The starting design is a 114-residue nanobody that sits against a helix and a neighbouring loop of 1-alkyl-2-acetylglycerophosphocholine esterase from Diaphorina citri. All structures and binding effects here are computed, so experiments could show something different.

Target sequence: MDLSNMGPEHYNVRNKQIKLRRTECINALNVLEEINNGTAHNILPCKLSLSQFKGNLDFSNLCMMGHSFGGATSLLTMSSDPRFKVGIILDGWMFAIKNEALKISQPLLFLNTQTFHIKSNLAALKKIIDDGENRSVYTVL

Starting binder: DVQLQESGGGLVQAGGSLRLSCAASGSIDDFILIGWWRQAPGKEREFVARITGDGRILLADSVKGRFTISIDSAENTLALQMNRLKPEDTAVYYCFALADGSYWGQGTQVTVSS

Co-folded model of the target and the binder:
């Protein structure tokens, strides 16, 4: 997605937004770990008992999957948080993180559609693909 | 950005205790989390313990009941109290922080002799 108004101000807004989404993903994982440990707290009345999840969540091969902006969020989050072990990136939209120095050692699977083949976006994806060892890339026709 | 410096590692006999410390250059209370990971020879780095900026603690199952994690806000340091140490606890222990990015310390060696 190569939008016509991708100027510096638009980048700054989207970059700030995706960094907030990263923090939210990290905190969601923190809460899931606490639920699994039996120490999470829900401050609102709820009929669902969190105790049913204690000891039943597996974090050993945690997969993070995202589409478009969520795909880029997944990449940024995995670069920051080693607890996310595998990434599945669906048409990852790289604009918001184009200036980030990503370091991702985890395996990544990229699934792209033909209509998402924007030249600048593909170049950014290719850089990540070429910088790591465990990368798989497929295009759905 | 954030700099982390570990101290307190060393050699100890099985059943003994060590206290690791991690000094941070940013306010620890502003981090998303801070904690300890360890890497034994020939193994991948593994989670030990972490505490969130608002004080929520998580320990790996292998260290529950033996290790305690805490923050000294006045000194802006993270601590790991390690009791009843086992040879299996032998590893390099790394301080790790999640803030505006991820940051690792240099590591401190802990060796537990039988």
């Amino acid at each position: 997605m190569d939008l016509s108004n991708m100027g510096p101000e638009h980048y700054n807004v989207r970059n700030k937004q995706i960094k907030l989404r990263r923090t939210e993903c990290i905190n969601a994982l923190n809460v899931l770990e606490e639920i699994n440990n039996g120490t999470a707290h829900n401050i609102l009345p709820c009929k669902l008992s969190l105790s049913q999840f204690k000891g039943n969540l597996d974090f050993s091969n945690l997969c993070m999957m995202g589409h478009s902006f969520g795909g880029a969020t997944s990449l940024l989050t995995m670069s920051s948080d080693p607890r996310f072990k595998v990434g599945i990136i669906l048409d990852g939209w790289m604009f918001a993180i184009k200036n980030e120095a990503l370091k991702i050692s985890q395996p990544l699977l990229f699934l792209n559609t033909q209509t998402f083949h924007i030249k600048s976006n593909l170049a950014a994806l290719k850089k990540i693909i070429d910088d790591g060892e465990n990368r798989s890339v497929y295009t759905v026709l | 950005d954030v700099q982390l410096q570990e101290s307190g590692g060393g050699l100890v006999q099985a059943g003994g205790s060590l206290r690791l410390s991690c000094a941070a250059s940013g306010s620890i209370d502003d981090f998303i989390l801070i904690g300890w990971w360890r890497q034994a020879p020939g193994k991948e780095r593994e989670f030990v313990a972490r505490i969130t900026g608002d004080g929520r603690i998580l320990l790996a199952d292998s260290v529950k009941g033996r290790f305690t994690i805490s923050i000294d806000s006045a000194e802006n340091t993270l601590a790991l109290q390690m009791n009843r140490l086992k040879p299996e606890d032998t590893a390099v222990y790394y301080c790790f922080a999640l803030a505006d990015g991820s940051y690792w310390g240099q590591g401190t060696q802990v060796t537990v002799s039988s």

Residues are numbered sequentially along each chain, with no antibody numbering scheme. The binder's CDR1 rests on target T23 and I26, while CDR2 meets N30, E33, E34 and N37 farther along the helix. CDR3 reaches target R22, I26 and the stretch from S80 to P82. In the binder's framework, W37 lies against target P82 and R83, and K64 hydrogen-bonds to target N37. Each variant is compared with its parent, the best design so far.

Binder R50, in CDR2, forms salt bridges with target E33 and E34 and hydrogen-bonds to the backbone of N30, while binder T52 grazes N30 and E34. Does R to I at position 50, with T to D at position 52, do anything to predicted binding?

Result: Yes, it weakens it greatly, and no reliable pose emerges. The pair removes a positive charge and adds a negative one beside two glutamates, which probably turns attraction into repulsion. The parent stays.

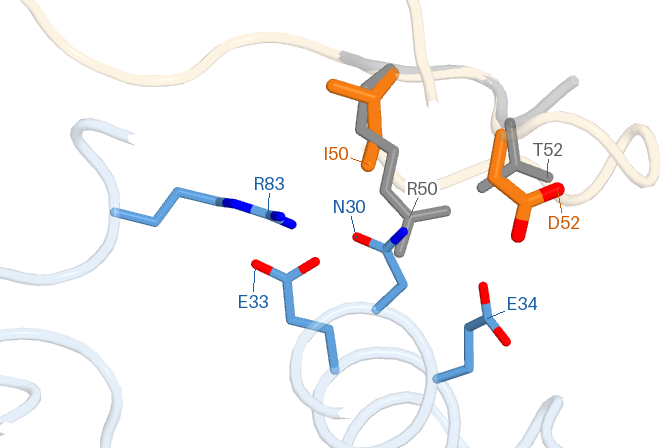
R to I at 50 and T to D at 52 are laid onto the parent's pose near target N30, E33, E34 and R83, with old side chains gray, new ones orange and target residues blue. Here and below, any dashes link polar atoms that lie close in one sampled model; some don't hold up in repeat predictions, and the text doesn't count them.

Binder R56, also in CDR2, lies against target E34 and forms a salt bridge with it. Does R to S at position 56 reduce predicted affinity?

Result: Yes, it seems to fall sharply, and the binder's placement becomes uncertain. Serine is short and uncharged, so the likely cost is both the salt bridge and the packing of a long side chain. The parent keeps R56.

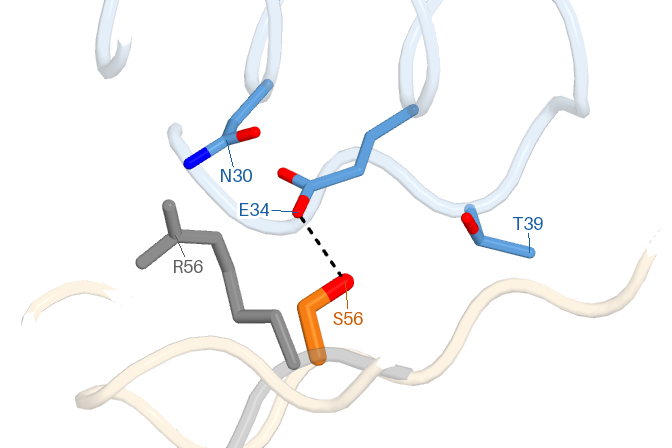
R to S at 56 is shown with target N30, E34 and T39.

In the same loop, binder L58 rests on target E33 and N37. Should L to R at position 58 be considered a downgrade?

Result: Yes, a large predicted downgrade, and it is dropped. Arginine near a glutamate looks attractive, but no dependable pose is found. Leucine's compact, nonpolar shape may suit this spot better than another long, charged side chain.

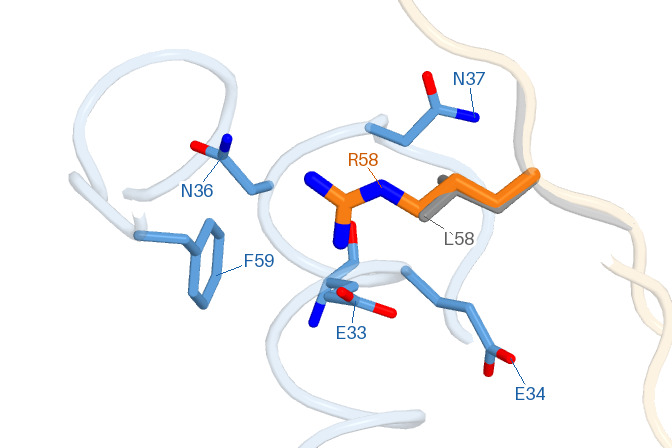
L to R at 58 is laid onto the parent's pose near target E33, E34 and N37.

Binder L33, in CDR1, brushes target N30 and R83, and binder G101, in CDR3, brushes R22 and S80. Do L to D at position 33 and G to D at position 101 affect binding at all?

Result: Yes, they are predicted to weaken it, and neither is kept. D33 hydrogen-bonds to target N30, and D101 forms salt bridges with target K19 and R22 but also approaches the target's negatively charged E100. Binder I32, F96 and L98 lose their packing against I26, P82 and S80, respectively. Repulsion and looser packing may outweigh the new polar contacts.

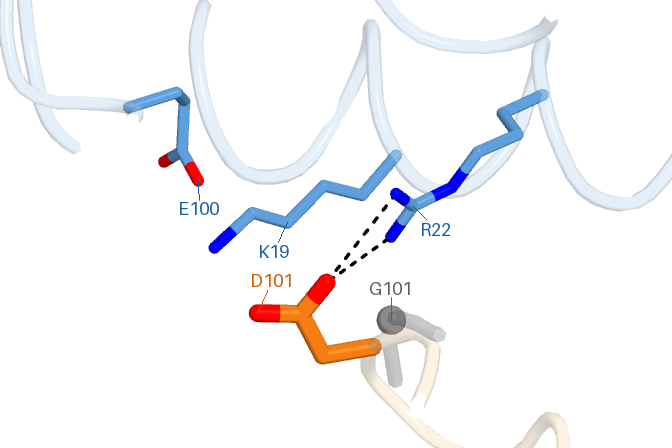
G to D at 101 is shown near target K19, R22 and E100, with the parent laid onto the variant's pose.

Binder L33 has only glancing contacts, while S102, in CDR3, sits against target S80. Does L to F at position 33, with S to A at position 102, lower affinity?

Result: Yes, modelled affinity decreases, so the parent stands. F33 settles against target I26 and R83, and A102 still meets S80, but binder F96 loses its contact with P82. These contacts do not clearly explain the decline, and neither mutation is tested alone.

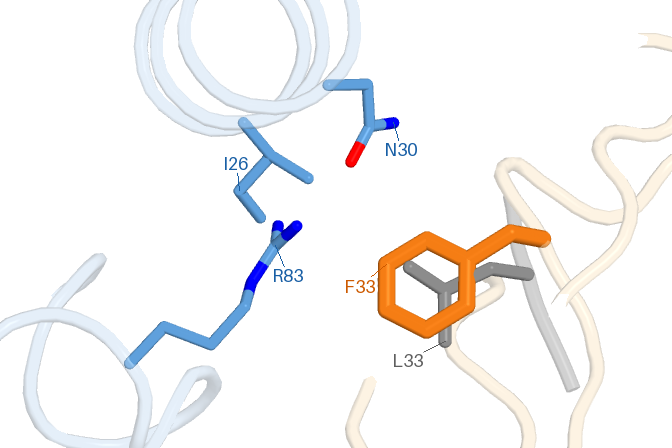
L to F at 33 is shown with target I26, N30 and R83.

Binder R56 pairs with target E34, and binder L58 leans on E33 and N37. Is R to K at position 56, with L to I at position 58, a step down from the parent?

Result: Yes, a steep step down in predicted binding, with no trustworthy pose, and both are discarded. Charge and hydrophobicity are preserved, so the site seems sensitive to shape: arginine's broad charged tip, leucine's branching, or both.

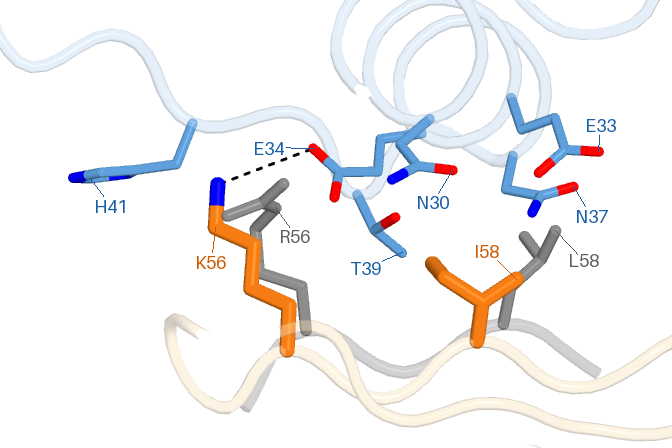
R to K at 56 and L to I at 58 are shown with target E33, E34 and N37.

Binder R50 bridges target E33 and E34, and the backbone of binder D100, in CDR3, hydrogen-bonds to target R22. Do R to A at position 50 and D to N at position 100 make any difference?

Result: Yes, computed binding is much weaker, the pose is unresolved, and the parent stays. Asparagine could in principle keep a backbone bond, so the missing arginine is the likelier cause.

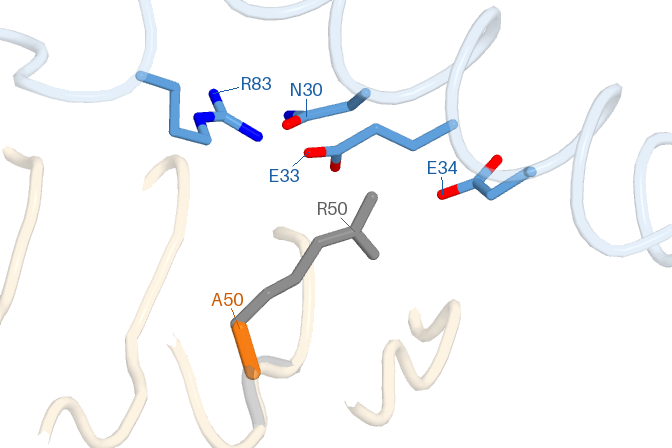
R to A at 50 is laid onto the parent's pose near target N30, E33, E34 and R83.

The same binder residues, R50 at the target's glutamates and D100 at its R22, change again. Does R to Q at position 50, with D to W at position 100, reduce affinity?

Result: Yes, predicted affinity drops steeply, no convincing placement is found, and the pair is dropped. Glutamine can hydrogen-bond but cannot form salt bridges. The bulky tryptophan may contribute, though losing R50 is the common thread in these position 50 variants.

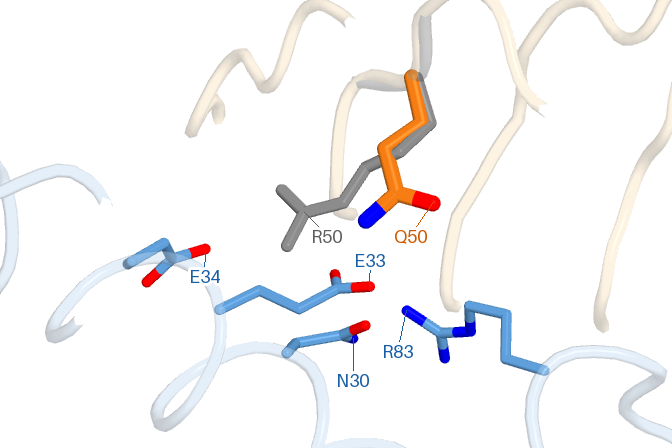
R to Q at 50 is laid onto the parent's pose beside target N30, E33, E34 and R83.

Binder L98, in CDR3, nestles among target I26, S80 and D81. Should L to Y at position 98 count as a downgrade?

Result: Yes, a severe one in the prediction, leaving the pose in doubt. Tyrosine's larger ring and polar hydroxyl probably fit poorly where the target's helix and loop meet. The parent keeps L98.

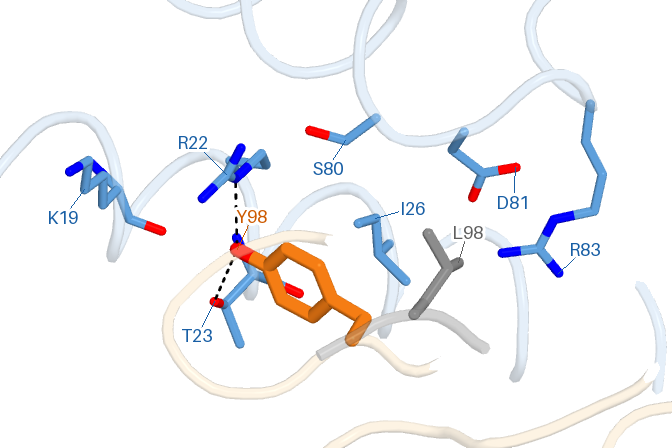
L to Y at 98 is shown with target R22, I26, S80 and D81.

Binder G101 skims target R22 and S80, and binder S102 rests on S80. Do G to A at position 101 and S to T at position 102 do anything to binding?

Result: Yes, they are predicted to strengthen it, and this variant becomes the parent. A101 only grazes target S80, but T102 hydrogen-bonds to the S80 backbone through both its own backbone and its side chain. It also touches P82, which binder F96 no longer does. Binder D100 gains a backbone bond to S80, and R50 now packs against E34. Both new residues restrict backbone motion, so either may help hold CDR3 in a shape suited to these bonds.

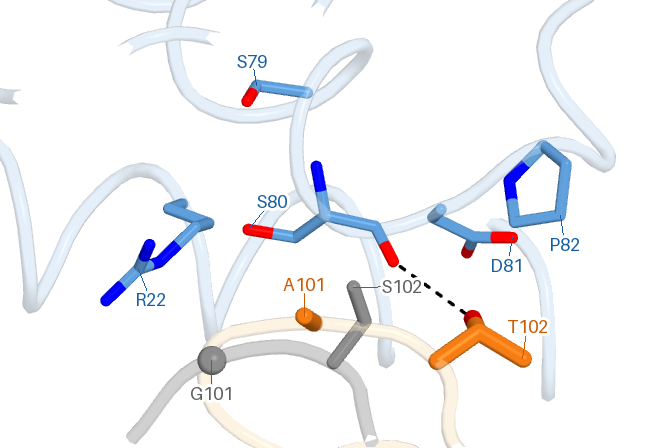
G to A at 101 and S to T at 102 are shown with target R22, S80, D81 and P82.

Binder I57, in CDR2, makes only marginal contact with target T39. Does I to L at position 57 cost any affinity?

Result: No, predicted affinity seems steady. L57 just skims target E34 and T39, so the position is probably too peripheral for such a mild change to matter. The parent keeps I57.

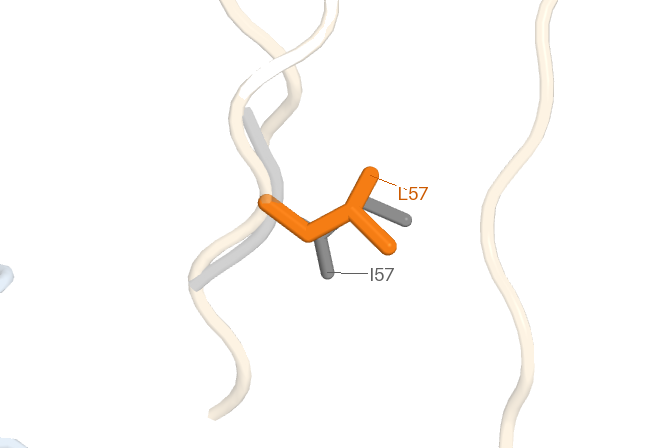
I to L at 57 is shown, with no target residue close enough to draw.

Binder L33 still sits just within reach of target N30 and R83. Is L to N at position 33 a downgrade from the parent?

Result: No, it is a predicted upgrade, and N33 joins A101 and T102 in the new parent. Its amide hydrogen-bonds to target N30, likely putting an underused position to work. Aspartate also bonds to N30 in an earlier variant that fares worse, but it brings a charge and a second mutation, either of which could explain the difference.

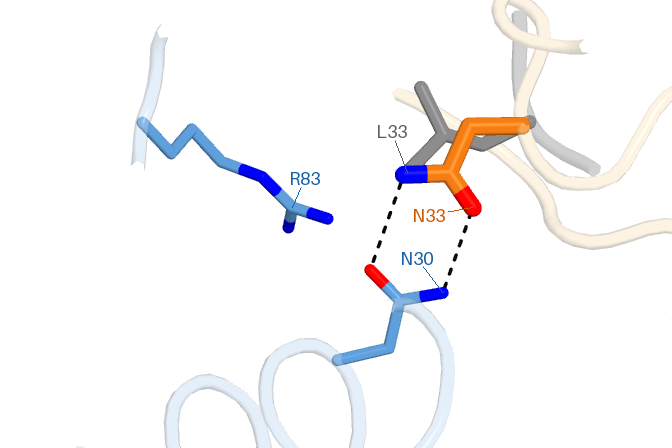
L to N at 33 is shown with target N30 and R83.

Binder L98 contacts target I26, S80 and D81, while binder T102 bonds to the S80 backbone. Do L to I at position 98 and T to S at position 102 alter binding?

Result: Yes, modelled binding weakens, and neither is carried forward. I98 keeps the same neighbours, and S102 keeps the backbone-to-backbone bond but loses the side-chain one. Binder F96 regains P82, while R50 loses its packing against E34. Threonine's methyl group may help aim the hydroxyl, though isoleucine's shape could also be responsible.

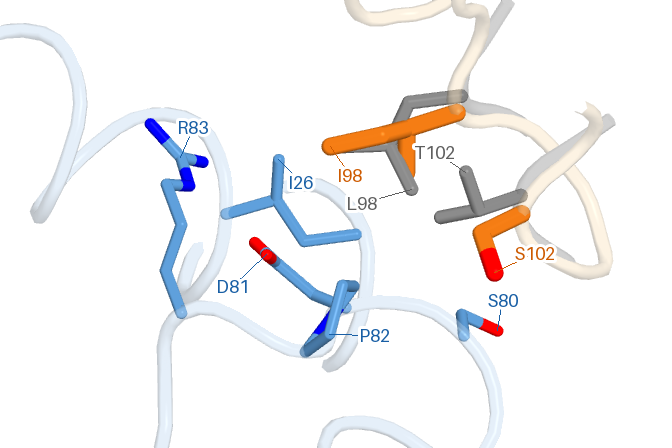
L to I at 98 and T to S at 102 are shown with target I26, S80, D81 and P82.

Binder I32, in CDR1, lies against target T23 and I26. Does I to K at position 32 reduce affinity?

Result: Yes, expected affinity falls a long way, and the binder cannot be placed reliably. Lysine probably disrupts a hydrophobic contact by bringing a charge into it. The parent keeps I32.

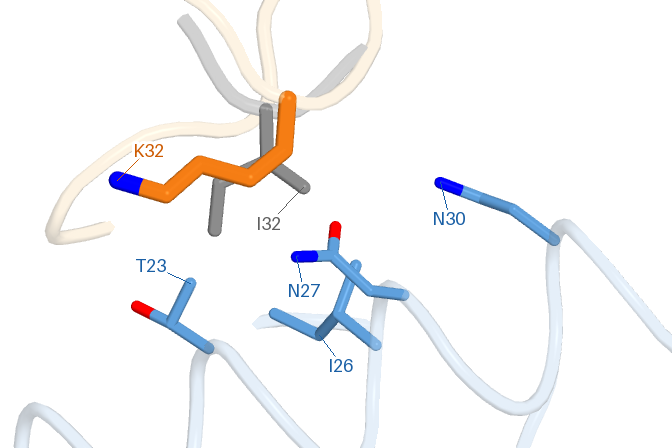
I to K at 32 is shown with target T23, I26, N27 and N30.

In this parent, binder R56 hydrogen-bonds to target N27 as well as packing and pairing with E34. Should R to Y at position 56 be considered a downgrade?

Result: Yes, a predicted downgrade, so R56 stays. Y56 gives up those contacts and leans on target H41 instead. Ring packing apparently cannot make up for the lost salt bridge and hydrogen bond.

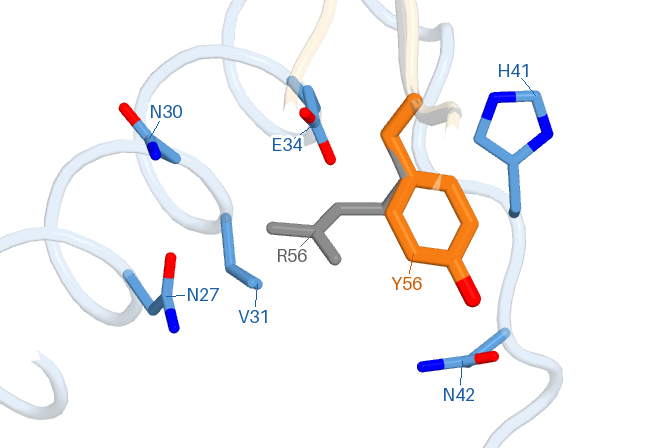
R to Y at 56 is shown with target N27, E34 and H41.

The best design overall carries L to N at position 33, G to A at position 101 and S to T at position 102. It is predicted to bind far better than the starting design, and its interface is modelled with confidence.

Final binder: DVQLQESGGGLVQAGGSLRLSCAASGSIDDFINIGWWRQAPGKEREFVARITGDGRILLADSVKGRFTISIDSAENTLALQMNRLKPEDTAVYYCFALADATYWGQGTQVTVSS

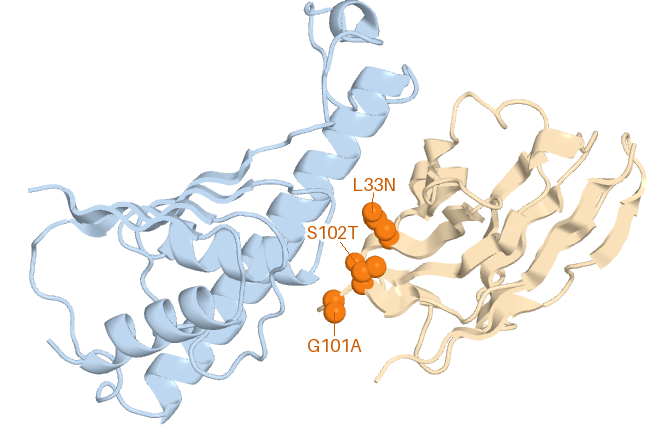
The final complex is shown with the target pale blue, the binder pale orange and the side chains that differ from the start as orange spheres.

For this target, the predictions favor arginines at binder positions 50 and 56, facing the acidic patch of target E33 and E34. The evidence is cleanest at 56, since 50 never changes alone. They also favor aliphatic side chains that fit closely: I32 against target T23 and I26, L58 against E33 and N37, and L98 among I26, S80 and D81.

Around these contacts, the predictions favor small, neutral hydrogen-bonding groups: asparagine at binder position 33 for target N30, and threonine at 102, together with alanine at 101, for the backbone of target S80. They argue against replacing either arginine, adding positive charge at 32 or 58, putting a bulky ring at 98, or gaining salt bridges at the expense of existing packing.